# Editing a nanobody against ZapD

The target was the cell division protein ZapD: MLLYEFPLNETLRTLLRLEHLFGRLGQLAARDTPLDHHFALTTLFEVVEVGARSDLKSDLMKELERHKAQFNSYRGNPAVSEAALDDLIQRLDRAFQALHQMQGKPGAVLASNEMLNGLRSRIAIPGGTCEFDLPAYHAWQQQPCAVRQPQLMSWMDSVAPVAQAVDLLLSLLRKNGVPQMVAAQAGQYQQSLNAARAHQLLRLRIAPELGLIPEISGHRLMVSIRLLRESEGRLKPCRDDASFELCLCA

The starting binder was a 125-residue nanobody: EVQLVESGGGVVQPGRSLRLSCAASGFTFDDYNMHWVRQAPGKGLEWIGNINQVEIILYNPSLKSLVTISRDDSTNTLYLQMNSLRAEDTAIYYCARSSAPYGVSGDYLGDIDYWGKGTLVTVSS

The site spanned two stretches of ZapD. In one, the helical residues F71, Y74, L85 and L88 flanked a loop running from N77 to S81. The other ran from L172 to P179, with R205 nearby. The nanobody's CDR2 paired backbone to backbone with the target loop, CDR3 reached both stretches, and CDR1 met R205.

All structures and binding outcomes here are computational estimates, not measurements. Residues are numbered sequentially along each chain, rather than by an antibody scheme. Each step modified the best design so far, called the template.

## Step 1: Y108R

Y108 in CDR3 only grazed the target's A79. With arginine there, predicted affinity decreased, and the starting design remained the template. R108 found no lasting partner, so the replacement may have given up a small contact for nothing.

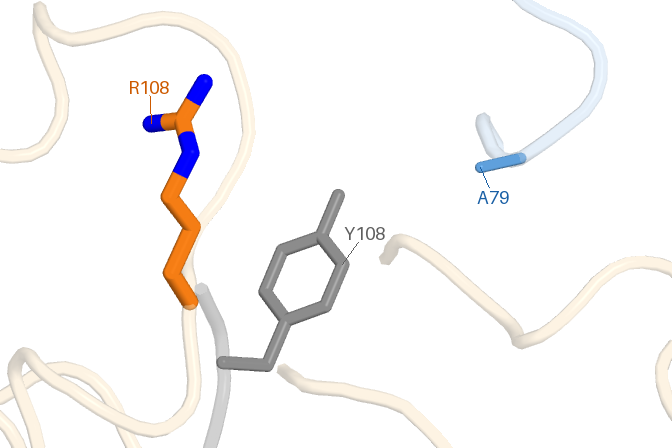
Y108R near ZapD's A79, with the old side chain in gray, the new one in orange and the target in blue. Dashes in these pictures mark polar contacts in a single prediction; the discussion ignores those that don't recur across predictions.

## Step 2: G103T

G103, also in CDR3, brushed the target's Y74. The threonine variant ranked lower than the template. T103 made no more of that contact, while the binder's Y102 stopped resting against ZapD's L172. A branched residue may have disturbed the loop's fit.

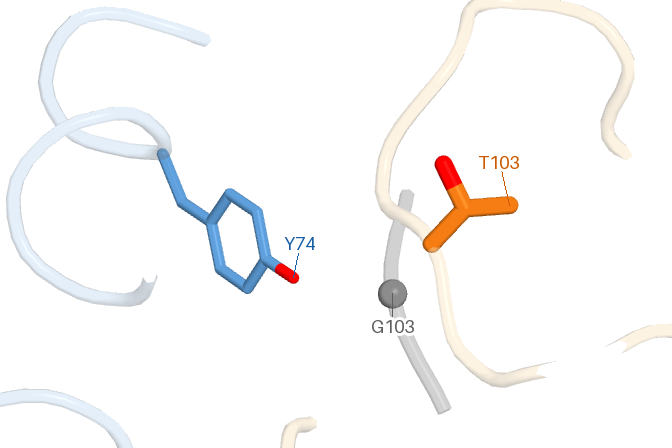
G103T beside ZapD's Y74.

## Step 3: I56L

I56 in CDR2 sat against the target's F71, Y74 and L88. Predicted affinity was higher with leucine, and this variant became the template. L56 kept Y74 and L88 and reached L85, while the binder's V54 took over F71. Moving the side chain's branch outward probably suited this hydrophobic patch.

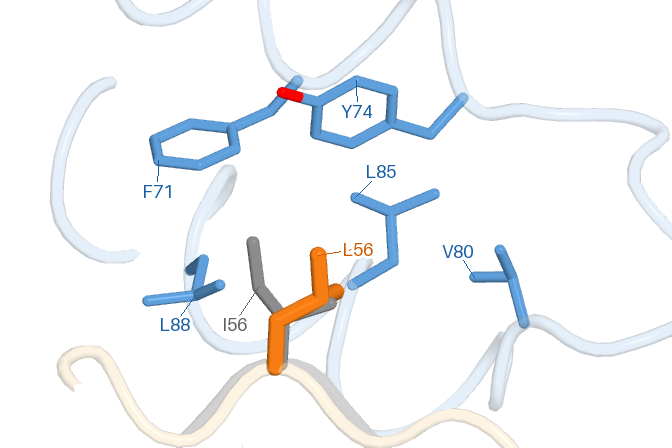
I56L among ZapD's F71, Y74, L85 and L88.

## Step 4: L58F, G103T, D107I and Y108R

L58 in CDR2 leaned on the target's A79. In CDR3, G103 and Y108 skimmed ZapD's Y74 and A79 respectively, and D107 had no regular partner. The modelled interaction got stronger, and all four replacements were carried forward.

F58 covered the target's Y74, A79 and V80, and T103 hydrogen-bonded to its N176. I107 and R108 made no lasting contact. The binder's L56 added F71, and S105 replaced V104 against Y74. Two of these edits had ranked lower alone, so the new ring was a plausible contributor, though this step could not separate the four.

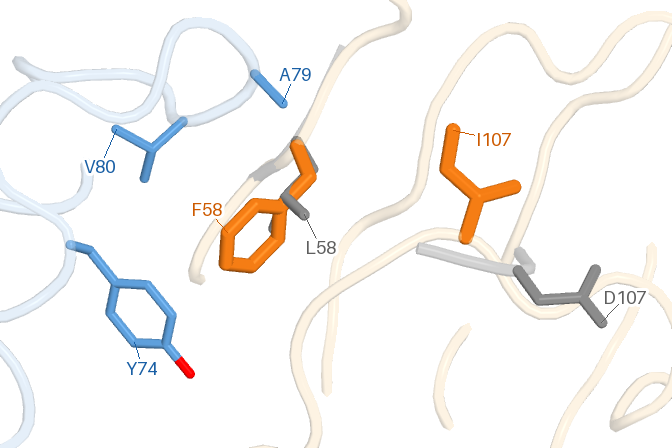
L58F and D107I, with ZapD's Y74, A79 and V80.

## Step 5: Y59F

Y59 in CDR2 shared a backbone hydrogen bond with the target's A79. Removing its hydroxyl gave a design expected to be a weaker binder. F59 kept that bond and touched S81, so the local contacts did not explain the result. Farther away, the binder's D31 came close to the target's E245, a possible source of repulsion.

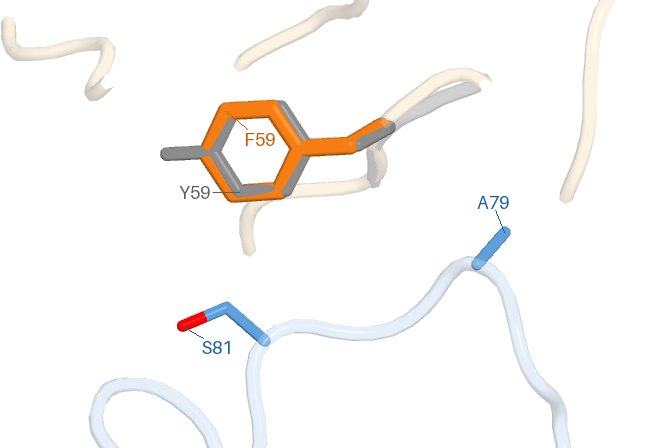
Y59F alongside ZapD's A79 and S81.

## Step 6: D30E, D31Q, E55W and F58Y

In CDR1, D30 grazed ZapD's K175 and D31 formed a salt bridge with R205. In CDR2, E55 brushed the target's A84, and F58 covered Y74, A79 and V80. Predicted affinity was lower for the combination.

Q31 held R205 with only a hydrogen bond, Y58 lost Y74, and E30 and W55 made merely glancing contacts. Either loss could have mattered, and tryptophan's bulk added little interface in return.

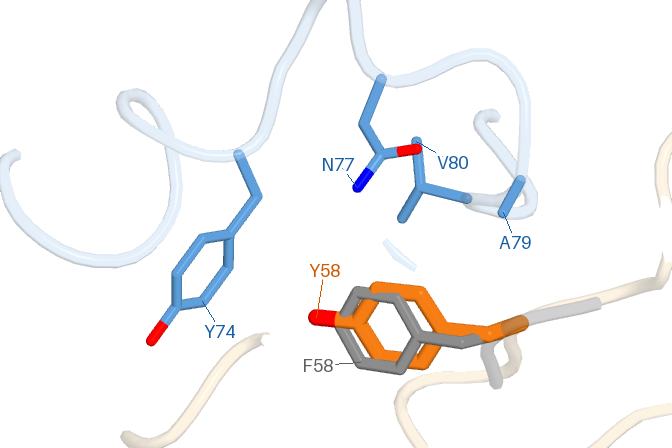
F58Y with ZapD's Y74, N77, A79 and V80.

## Step 7: I57L, F58A, P101G and T103G

I57 in CDR2 paired with the backbone of ZapD's S81 and lay against S81 and A84, while F58 covered Y74, A79 and V80. In CDR3, P101 met the target's V178 and T103 bonded to N176.

This variant ranked far lower and could not be placed reliably on the target, leaving its contacts unknown. Removing a ring while loosening CDR3 with two glycines may have taken away too much support.

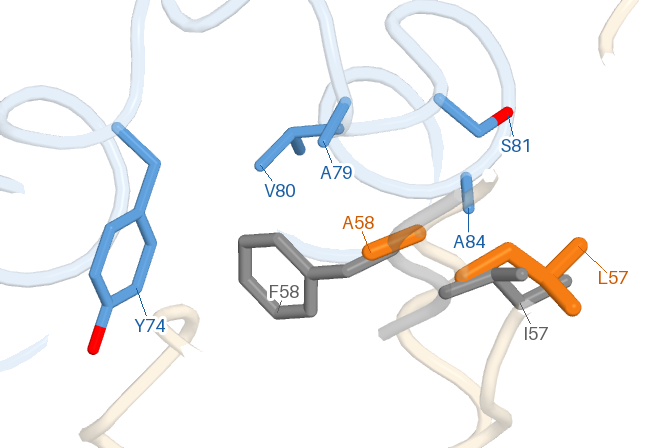
I57L and F58A, with ZapD's Y74, A79, V80, S81 and A84.

## Step 8: L56K

The binder's L56 nestled among ZapD's F71, Y74, L85 and L88. With lysine, predicted affinity decreased sharply, and no dependable binding arrangement emerged. The likely cause was the cost of burying a charge among hydrophobic side chains.

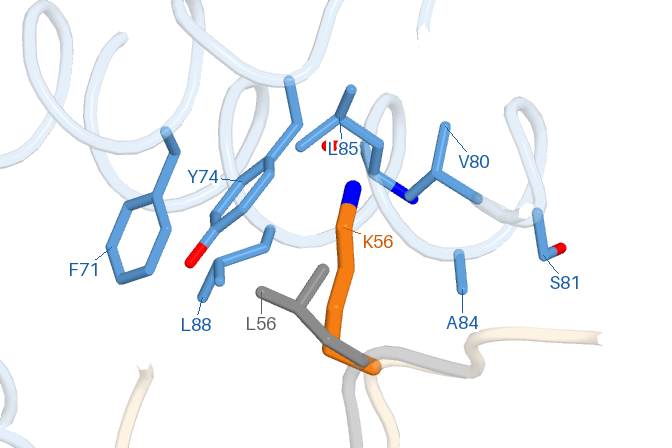
L56K laid onto the earlier design's pose, amid ZapD's F71, Y74, L85 and L88.

## Step 9: F58M

The ring of the binder's F58 spanned the target's Y74, A79 and V80. Methionine made the modelled interaction weaker. M58 retained A79 and V80 but missed Y74; the binder's S105 also lost Y74, and its L56 lost F71. A flexible hydrophobic chain apparently could not substitute for the flat ring.

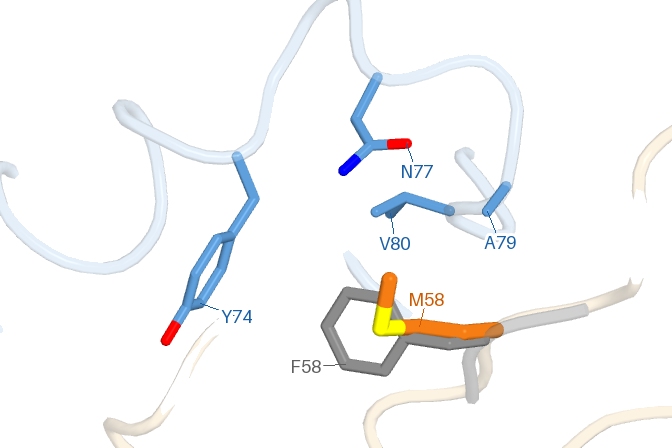
F58M near ZapD's Y74, N77, A79 and V80.

## Step 10: S105T

S105 in CDR3 rested on the target's Y74. Threonine left predicted affinity about the same, and serine was kept. T105 preserved the contact, suggesting room for a methyl group. The binder's F58 lost Y74, however, so that contact alone probably did not account for phenylalanine's value.

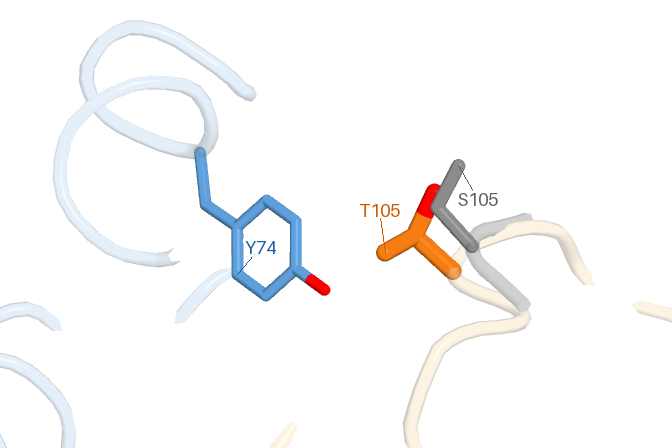
S105T next to ZapD's Y74.

## Step 11: F58P

F58, in contact with ZapD's Y74, A79 and V80, lay between the two binder residues that paired with the target's backbone. The proline variant was expected to be a much weaker binder, and its placement was uncertain. Proline restricts the backbone, so it may have distorted that pairing as well as removing the aromatic surface.

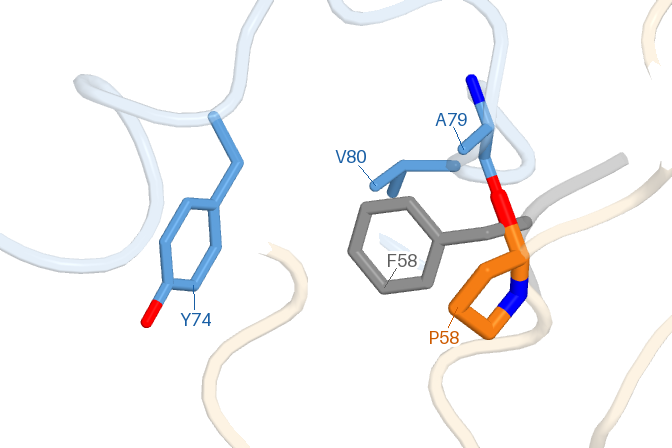
F58P with ZapD's Y74, A79 and V80.

## Step 12: F58L

This replacement restored the binder's original leucine where F58 met the target's Y74, A79 and V80. Predicted affinity decreased. L58 reached only A79. The binder also lost the contacts of L56 with F71 and S105 with Y74, plus Y102's hydrogen bond to L172. The reversal isolated phenylalanine as a contributor in step 4, perhaps because it helped seat the surrounding residues.

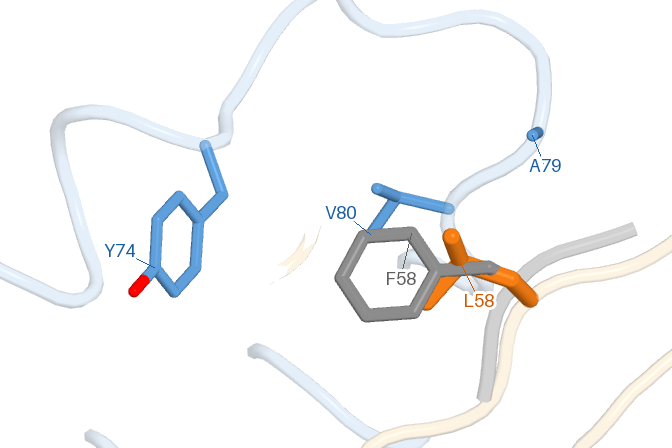
F58L beside ZapD's Y74, A79 and V80.

## Step 13: Q53G, S99G, P101D and Y102S

Q53 in CDR2 lay against ZapD's K175. In CDR3, S99 brushed the target's V178 and P101 rested on it. Y102 touched the target's F71, L172, K175 and N176 and hydrogen-bonded to the L172 backbone. Together, the replacements ranked lower.

S102 kept only a hydrogen bond, now to the K175 backbone, the other new residues made light contacts, and the binder's T103 lost its bond to N176. Losing tyrosine's broad surface was a plausible cause, but it was not tested alone.

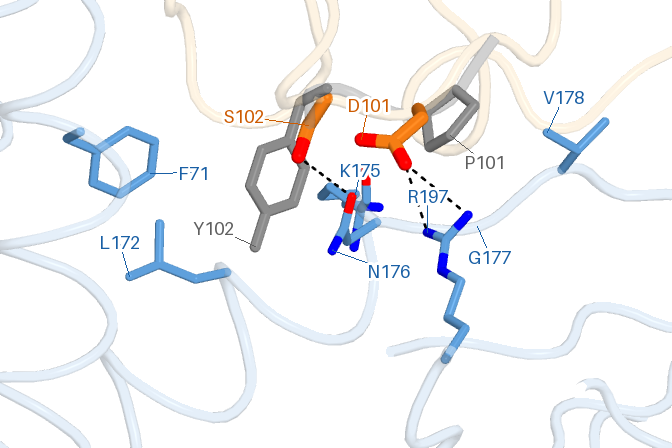
Y102S and P101D, with ZapD's F71, L172, K175, N176 and V178.

## Step 14: P101G

The binder's P101 leaned on the target's V178. With glycine, the modelled interaction was essentially unchanged, and the template kept proline. G101 had no consistent contact, while neighboring Y102 gained a backbone hydrogen bond to ZapD's Y74. Either the proline contact mattered little or the new bond offset its loss.

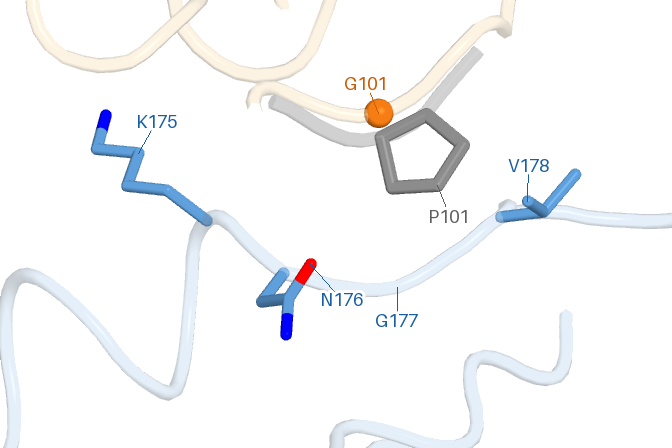
P101G near ZapD's K175, N176, G177 and V178.

## Step 15: Y32F

Y32 in CDR1 skimmed the target's P179 and E245. The phenylalanine variant ranked about level with the template and was not adopted. F32 lacked even those light contacts, suggesting that they had contributed little.

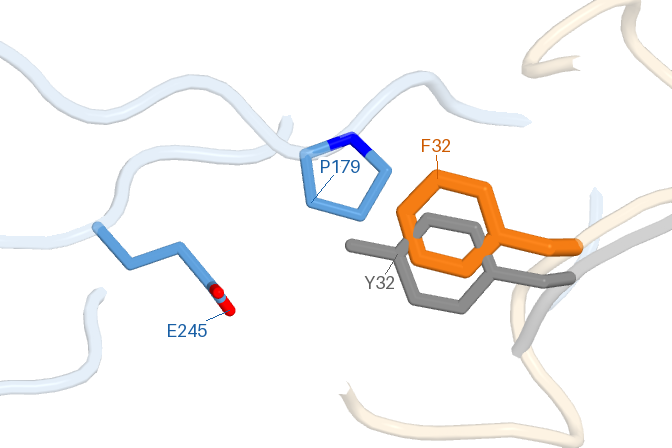
Y32F with ZapD's P179 and E245.

## Step 16: T28E, Y32N, I57H and Y59V

In CDR1, T28 grazed ZapD's R205, and Y32 its P179 and E245. In CDR2, I57 and Y59 bonded to the backbone of the target's S81 and A79 respectively, with I57 also touching A84. Predicted affinity was far lower.

Both backbone bonds survived, and H57 added a hydrogen bond to S81 but lost A84. E28 and N32 found no stable partners, and the binder lost D31's salt bridge and S105's contact with Y74. Backbone pairing alone seemed insufficient, though no single replacement could be blamed.

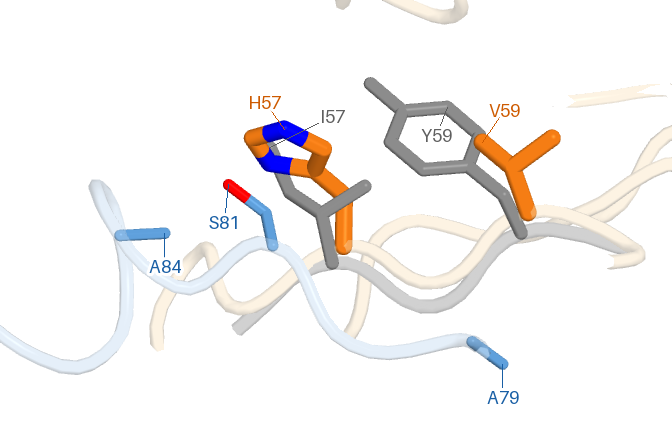
I57H and Y59V along ZapD's A79, S81 and A84.

## Step 17: D31L

D31 in CDR1 formed the salt bridge with the target's R205. With leucine, predicted affinity increased, and the replacement was kept. L31 settled against ZapD's K175 and P179, and the binder's Y102 gained a backbone hydrogen bond to Y74. Meanwhile, its Q53, P101 and T103 gave up contacts with K175, V178 and N176 respectively.

Salt bridges at an interface's edge compete with water, so nonpolar contact with proline and lysine's carbon chain may have been worth more.

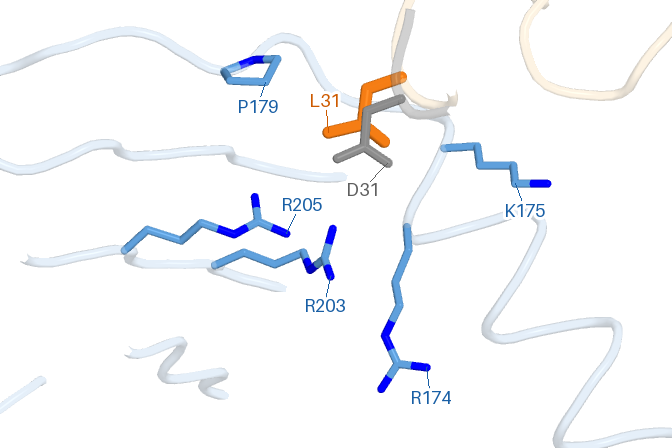
D31L among ZapD's K175, P179 and R205.

## The final design

The best design overall carried D31L, I56L, L58F, G103T, D107I and Y108R. It ranked far higher than the start, and its interface was predicted with confidence.

Its sequence was: EVQLVESGGGVVQPGRSLRLSCAASGFTFDLYNMHWVRQAPGKGLEWIGNINQVELIFYNPSLKSLVTISRDDSTNTLYLQMNSLRAEDTAIYYCARSSAPYTVSGIRLGDIDYWGKGTLVTVSS

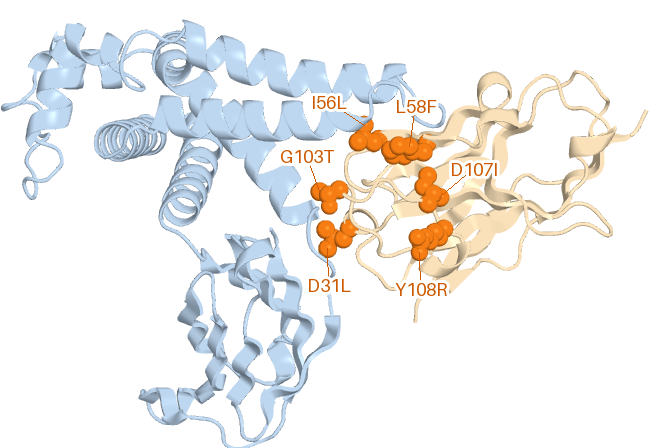
The final complex, with ZapD in pale blue, the nanobody in pale orange and the side chains that differ from the start as orange spheres.

## What ZapD wants from a binder

The predictions favored a hydrophobic CDR2, with leucine at binder position 56 against the target's F71, Y74, L85 and L88, and phenylalanine at 58 across Y74, A79 and V80. On either side of that ring, I57 and Y59 paired with the target's backbone. The binder's V54 and Y102 linked the two stretches of the site, and at position 31 leucine was preferred to a salt-bridging aspartate.

Binder positions 32, 101 and 105 tolerated the single replacements tried. The predictions most strongly disfavored lysine at 56 and proline at 58 among single edits. They also argued against leucine or methionine at 58, removing the hydroxyl at 59, and combinations that stripped hydrophobic contacts from 57, 58 or 102.